# Minibinder design against a Eubacteriales TNase-like protein

The target was a TNase-like domain-containing protein from Eubacteriales, possibly a single domain of it.

Target sequence: MDLYKCTIADLAYYENEKRIVVKVDIQDDNIEMSCKVDGVCFSAAGEYYFETFQLFRDRLLELGYGIKCNGSRINAIQSGMMGYCEKIYLVEFGKQALNKDIFNIWDYADIKEFPSTEEQKLFANKWYNGF

Starting binder sequence: RKMTEEAKKLAKDFSSKMADKGLAPPAGQVNPEDYSKEDIEQFKKDHKEFLDEFKKNGGSPKRAKHFQDEHKAFLKAVKQ

Here is the predicted structure of the unmutated complex.
């Protein structure tokens, strides 16, 4: 079980940032991610690490919160070999992913755009097809 | 059957180790020029050692198969 300190932004009142603790638990059949926001629990579960992060992040987006971390960036992609850890690539159109492009999902990112899983998947598909 | 805590840690650590070594590129994004024959042989050795240890410590067949499939895809992409 791992704990990560993250910053979330209230999308209606951007200056209202909060600190949360995200619990990540790798279990037999899934990976679980959970936190509390203002006393309310939010959780998601999935088979792979970044997939589960995307489900978890989408639940917070539905409630009007964006997570200010690298995993929230539109260009975040996780390879299959990375599937059980917190590492991702941040990719650019027309360029291969290199070791220098590897980042921790949970590390702070000073971002103002908070894409959904669908938007990240569209970006990823465009990136794969642009070769 | 449930995985042991050792097996759960092994899978996470192996994913992280492969990423740190540059051995976890996205599918179809492998540049063969980035990998020497020595790098590829070390990858094969590390992967076999991981799978043997993972299974010995009660690792799930599903996660073992996932890594086996990723191993095959990587080797195919470097044209080995």
């Amino acid at each position: 079980m791992d704990l990560y300190k993250c910053t979330i932004a209230d999308l209606a009142y951007y200056e209202n940032e909060k600190r949360i603790v995200v619990k990540v638990d790798i279990q037999d059949d899934n990976i679980e991610m959970s936190c509390k926001v203002d006393g309310v629990c939010f959780s998601a579960a999935g088979e792979y690490y970044f997939e589960t992060f995307q489900l978890f992040r989408d639940r917070l987006l539905e409630l009007g919160y964006g997570i200010k971390c690298n995993g929230s960036r539109i260009n975040a992609i996780q390879s299959g070999m990375m599937g059980y850890c917190e590492k991702i690539y941040l990719v650019e159109f027309g360029k291969q992913a290199l070791n220098k492009d590897i980042f921790n999902i949970w590390d702070y990112a000073d971002i103002k755009e908070f894409p959904s899983t669908e938007e990240q998947k569209l970006f990823a598909n465009k990136w794969y097809n642009g070769f | 059957r449930k995985m042991t805590e050792e097996a759960k840690k092994l899978a996470k650590d192996f994913s992280s180790k492969m990423a740190d070594k540059g051995l976890a590129p996205p599918a179809g994004q492998v540049n063969p020029e980035d990998y020497s024959k020595e790098d590829i042989e070390q990858f094969k050795k590390d992967h076999k050692e991981f799978l043997d240890e993972f299974k010995k410590n009660g690792g799930s067949p599903k996660r073992a198969k996932h890594f086996q499939d990723e191993h095959k895809a990587f080797l195919k992409a470097v044209k080995q």

All structures and outcomes described here were predicted by computation and judged at the binding interface, not measured.

Round 1. The swap H71A replaced a histidine in the binder's third helix that only grazed the target's Met81. It was predicted to be tolerated, and the starting design remained the best design so far. Alanine was just as peripheral to Met81. Elsewhere, the backbone of binder Gly22 gained a hydrogen bond to target Asn99, while binder Lys8 and Phe67 lost contact with target Gln27 and Met81, respectively. The histidine ring apparently contributed little.

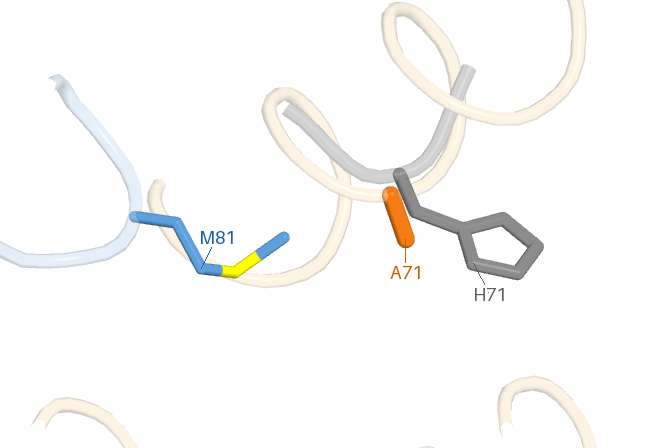
H71A beside target Met81, with the old side chain in gray, the new one in orange and target residues in blue. In every panel, a dashed line is a polar contact in that particular model; the description keeps to bonds found in a majority of the models.

Round 2. Binder Leu23, in the loop after the first helix, lay at the fringe of target Met81 and was changed by L23Y. The prediction was advantageous, so Tyr23 entered the best design so far. Tyrosine made no more contact with the target than leucine had, leaving the gain unexplained by the interface contacts. The larger ring may have supported the loop from within the binder.

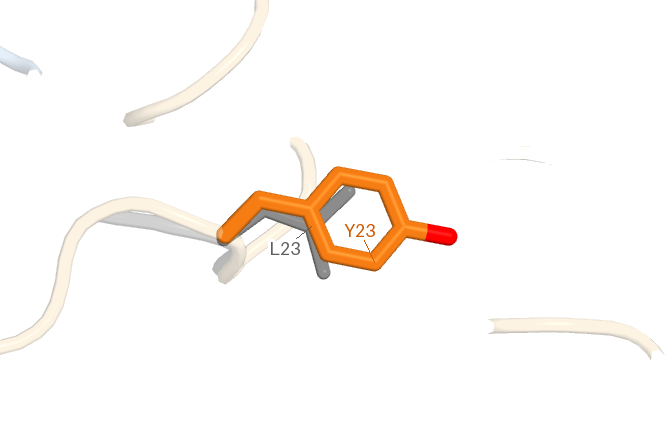
L23Y, with no target residue near enough to be drawn.

Round 3. Y23A cut the same binder position, still only brushing target Met81, down to a methyl group. This was predicted to be severely damaging, and Tyr23 stayed. Alanine kept the marginal contact, but Phe43 in the binder's second helix no longer rested against Met81. The order of tyrosine over leucine over alanine suggested that bulk here helped organize the binder's surface around that methionine.

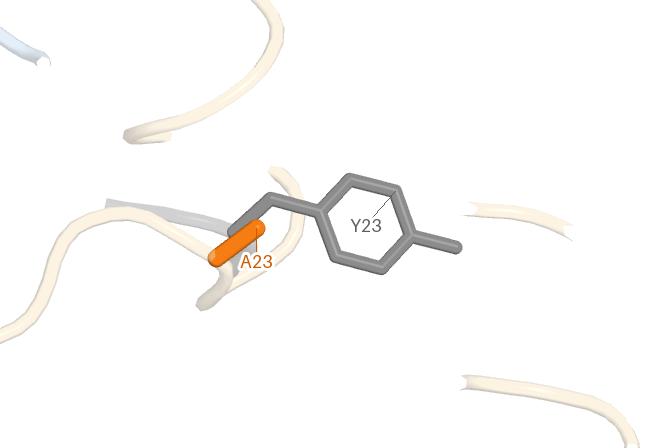
Y23A, with no target residue within drawing range.

Round 4. In the binder's first helix, A11V enlarged an alanine that scarcely reached target Tyr84. The swap was predicted to be advantageous and joined Tyr23 in the best design so far. Valine now sat against the tyrosine. Its two methyl groups probably filled a small gap, burying more nonpolar surface beside the aromatic ring.

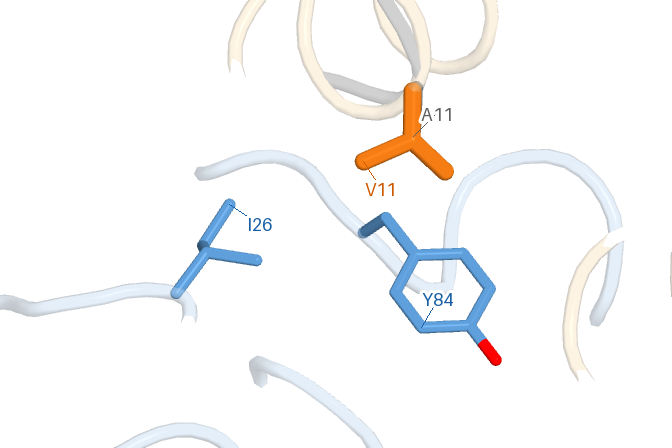
A11V with target Ile26 and Tyr84.

Round 5. D20W replaced an aspartate in the binder's first helix that formed a salt bridge with target Lys87 and a backbone hydrogen bond with target Asn99. A strongly damaging effect was predicted, and Asp20 was retained. Tryptophan preserved the backbone bond but lost the salt bridge. Binder Ser16 also lost its hydrogen bond to Lys87, and binder Lys8 slipped off target Gln27. The likely cost was stripping the lysine of its polar partners while adding a large ring that found no new contacts.

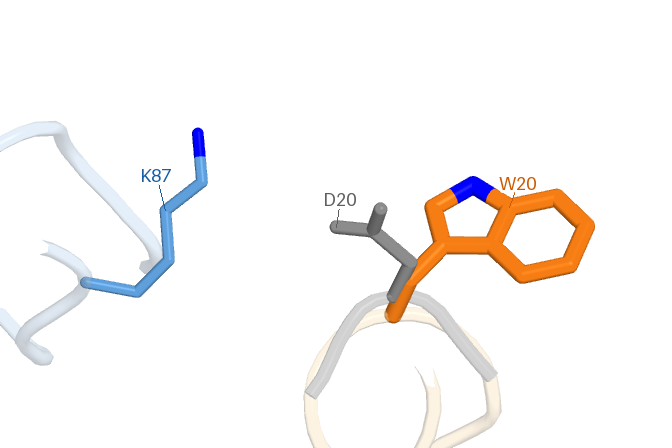
D20W next to target Lys87.

Round 6. Binder Pro25, in the loop following the first helix, had only glancing contact with target Ser79 and Tyr89 before the swap P25W. Tryptophan was predicted to be very damaging here and was not kept. It lay against target Tyr89, Ala97 and Leu98, but the backbone bond from binder Asp20 to target Asn99 disappeared. Accommodating the large ring may have displaced the loop, at a cost the added contacts could not repay.

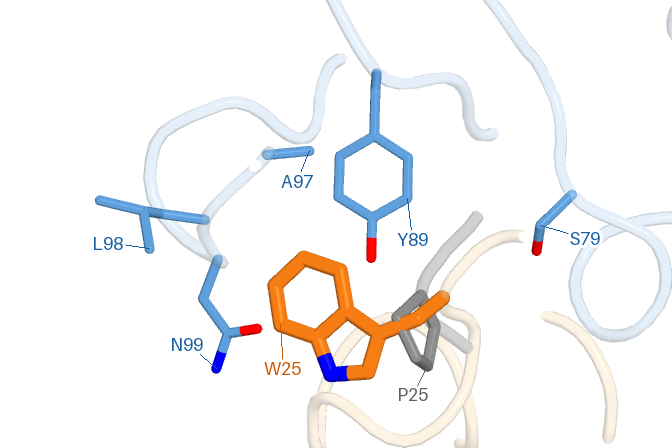
P25W among target Ser79, Tyr89, Ala97, Leu98 and Asn99.

Round 7. E70K reversed the charge of a glutamate in the binder's third helix that rested against target Gly80 and Met81. The reversal was predicted to be highly damaging, so Glu70 remained. Lysine still touched Met81 but not Gly80, and binder Lys8 again lost target Gln27. Gly80 and Met81 begin a short target helix, and the partial positive charge at a helix's amino end may explain a preference for glutamate over lysine.

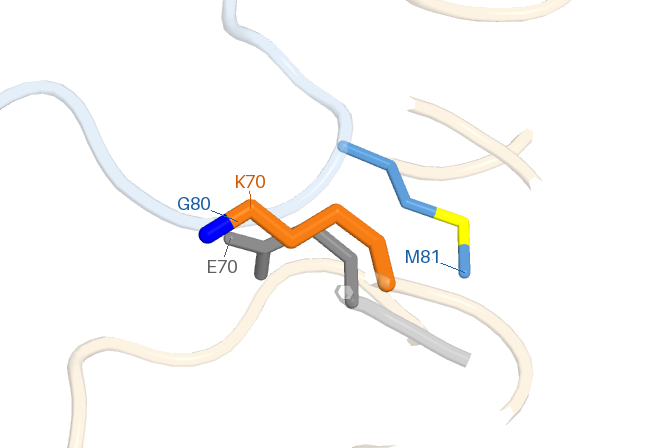
E70K with target Gly80 and Met81.

Round 8. Arg63, in the binder's third helix, hydrogen-bonded to the backbone of target Gln27 and Asn30 and leaned on target Tyr84. Its replacement, R63I, was predicted to be advantageous and was added to the best design so far. Isoleucine gave up the hydrogen bonds but kept the Tyr84 contact. The binder's amino end also shifted: Met3 gained contact with target Ile26 and Gln27, and Glu5 bonded to the backbone of target Met1. Meanwhile, binder Lys2, Lys8 and Lys12 lost contact with target Asp28, Gln27 and Ile26, respectively. A compact nonpolar group probably suited the space beside Tyr84 better than a long, charged one, though the rearrangement may also have helped.

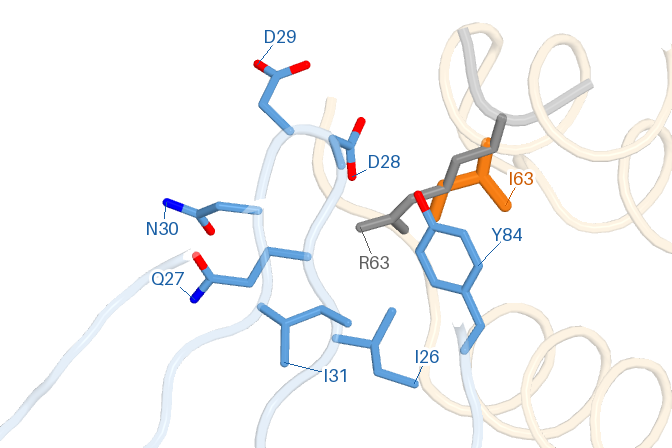
R63I with target Tyr84 and the stretch from Ile26 to Ile31.

Round 9. R1K exchanged one basic residue for another at the binder's first position, which made only faint contact with target Asp28. The exchange was predicted to be tolerated but brought no gain, so Arg1 stayed. Lysine was equally remote, as might be expected at a loosely engaged chain end.

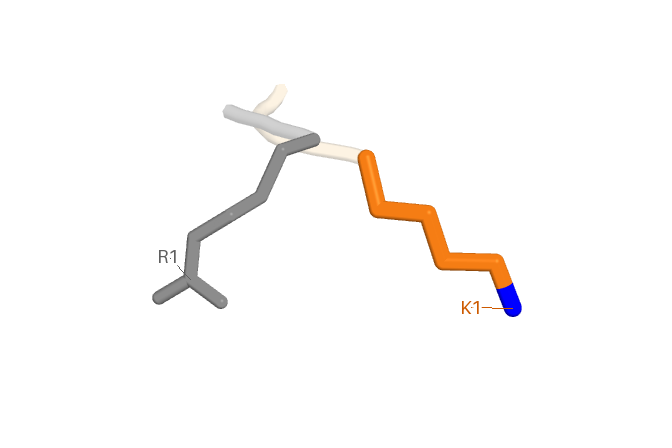
R1K, with no target residue close enough to show.

Round 10. E5S shortened a glutamate in the binder's first helix that bonded to the backbone of target Met1 but also lay near the like charge of target Asp25. Serine was predicted to be tolerated, leaving the best design so far unchanged. It had no consistent contact with the target. Losing the hydrogen bond and relieving the repulsion may have cancelled out, or neither mattered much.

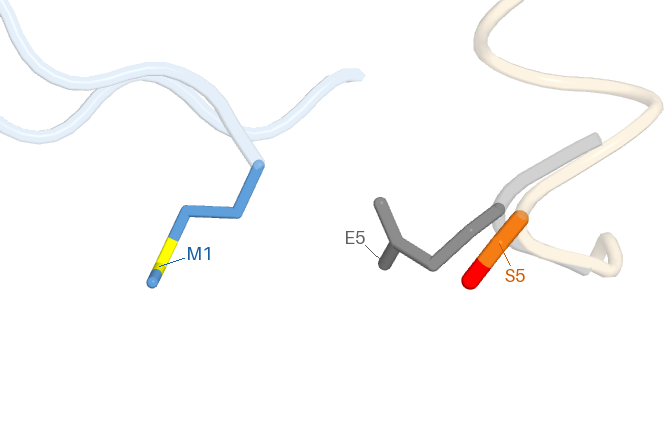
E5S near target Met1.

Round 11. Lys8, in the binder's first helix, formed a salt bridge with target Asp25 and lay against target Ile26. The swap K8Y was predicted to be damaging, and the lysine was kept. Tyrosine touched target Met1, Asp2 and Ile26 and hydrogen-bonded to Asp2. Further away, binder Gln29 bonded to the backbone of target Ala97, and binder Ser60 to target Asp29. However, the salt bridge was gone, and binder Met3 lost its contacts with target Gln27 and Asp28, including a backbone hydrogen bond. Those losses on an acidic part of the target seemed to outweigh the gains.

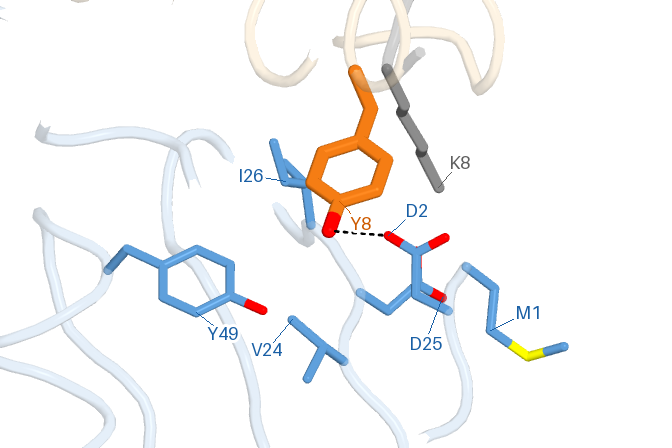
K8Y with target Met1, Asp2, Val24, Asp25, Ile26 and Tyr49.

Round 12. I63V trimmed one carbon from the binder isoleucine that sat against target Tyr84. The prediction showed it to be tolerated, with no advantage over Ile63, which remained. Valine preserved the Tyr84 contact, suggesting that a branched nonpolar side chain mattered more than its exact length.

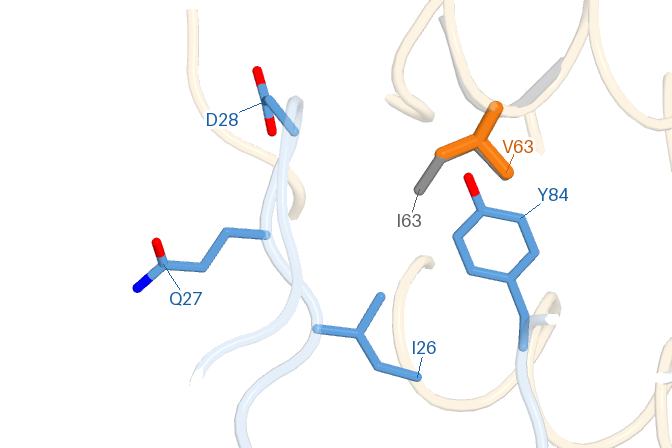
I63V with target Ile26, Gln27, Asp28 and Tyr84.

Round 13. P25Q returned to the binder loop proline that skimmed target Ser79 and Tyr89. Glutamine was predicted to be tolerated, and the best design so far kept its proline. The new side chain hydrogen-bonded to the backbone of target Ala97, and the backbone of binder Gln29 gained a bond to target Gln96, without net benefit. Proline was thus not essential, which pointed to tryptophan's bulk as the likelier problem in round 6.

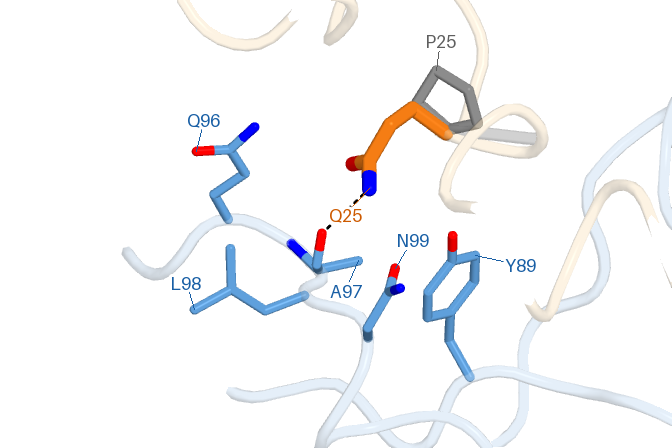
P25Q with target Tyr89 and the stretch from Gln96 to Asn99.

Round 14. In the same binder loop, A27W put a large ring in place of an alanine at the edge of target Tyr128. It was predicted to be tolerated, but without improvement it was not carried forward. Tryptophan hardly engaged Tyr128 either, so the added bulk probably pointed away from the interface.

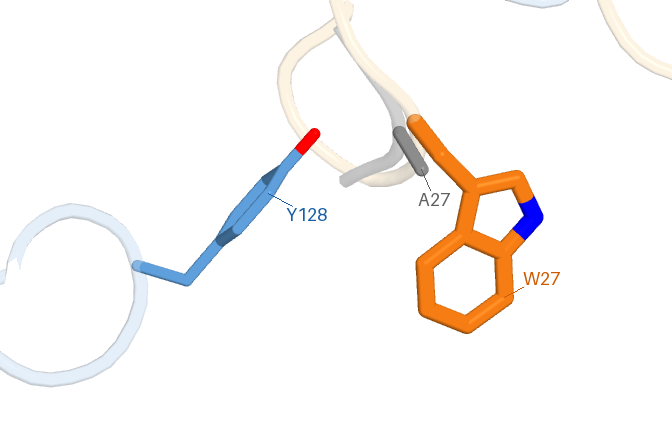
A27W near target Tyr128.

Round 15. K62N removed the charge from a lysine in the binder's third helix that formed a salt bridge with target Glu47 and bonded to the backbone of target Asp29. This swap was predicted to be tolerated, and Lys62 stayed in place. Asparagine lost Glu47 but hydrogen-bonded to Asp29. That bond may have compensated, or the salt bridge may have been too exposed to water to contribute much.

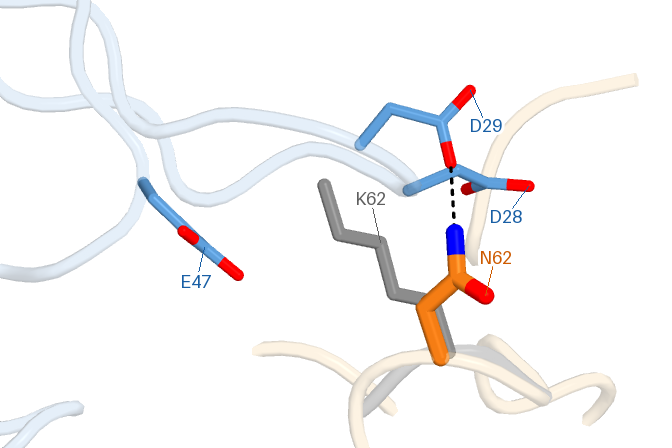
K62N with target Asp28, Asp29 and Glu47.

Round 16. Ser15, in the binder's first helix, hydrogen-bonded to the backbone of target Met81, Met82 and Tyr84 and nestled against target Tyr84 and Cys85. S15V was predicted to be severely damaging and was discarded. Valine touched Met82 and Cys85 but lost the hydrogen bonds and the Tyr84 contact. Binder Glu70 gained a bond to the Met81 backbone, while binder Met3 came away from target Gln27 and Asp28. The small hydroxyl probably satisfied backbone groups at the end of the short target helix, which a branched hydrocarbon could only cover.

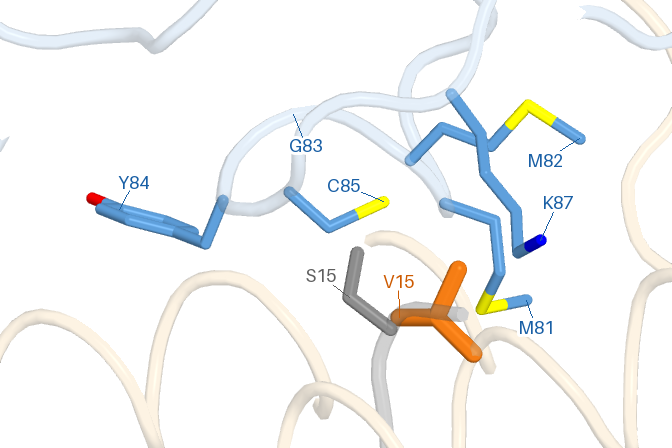
S15V with target residues Met81 through Cys85, and Lys87.

The best design overall carried A11V/L23Y/R63I. It was predicted to be far better than the starting design, and its interface was modelled with confidence.

Final binder sequence: RKMTEEAKKLVKDFSSKMADKGYAPPAGQVNPEDYSKEDIEQFKKDHKEFLDEFKKNGGSPKIAKHFQDEHKAFLKAVKQ

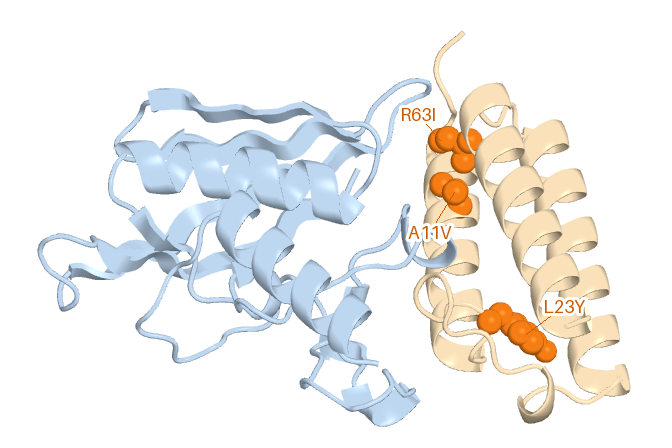
The whole final complex, with the target in pale blue, the binder in pale orange and the side chains that differ from the start as orange spheres.

The predictions favored a binder that surrounded target Met81 and Tyr84 with nonpolar side chains while satisfying the polar groups nearby. Beside Tyr84, that meant valine at binder position 11 and isoleucine or valine at 63. Position 23 did best with tyrosine, although it hardly touched the target. The favored polar residues on the binder were Ser15 against the backbone around target Met81 to Tyr84, Asp20 opposite target Lys87, Lys8 opposite target Asp25, and Glu70 by target Gly80.

Binder Met18, Phe43, His66 and Phe67 also lined the Met81 and Tyr84 patch, and binder Pro26 sat among target Ile77, Tyr89, Ala97, Trp127 and Tyr128, but none of these was varied. Binder positions 1, 5, 27, 62 and 71 accepted the swaps tried without gain, as did glutamine at 25. The predictions argued against shrinking position 23 to alanine, replacing the hydroxyl at 15 with a nonpolar branch, reversing the charge at 70, trading the salt bridges at 8 or 20 for aromatic rings, and putting tryptophan at 25.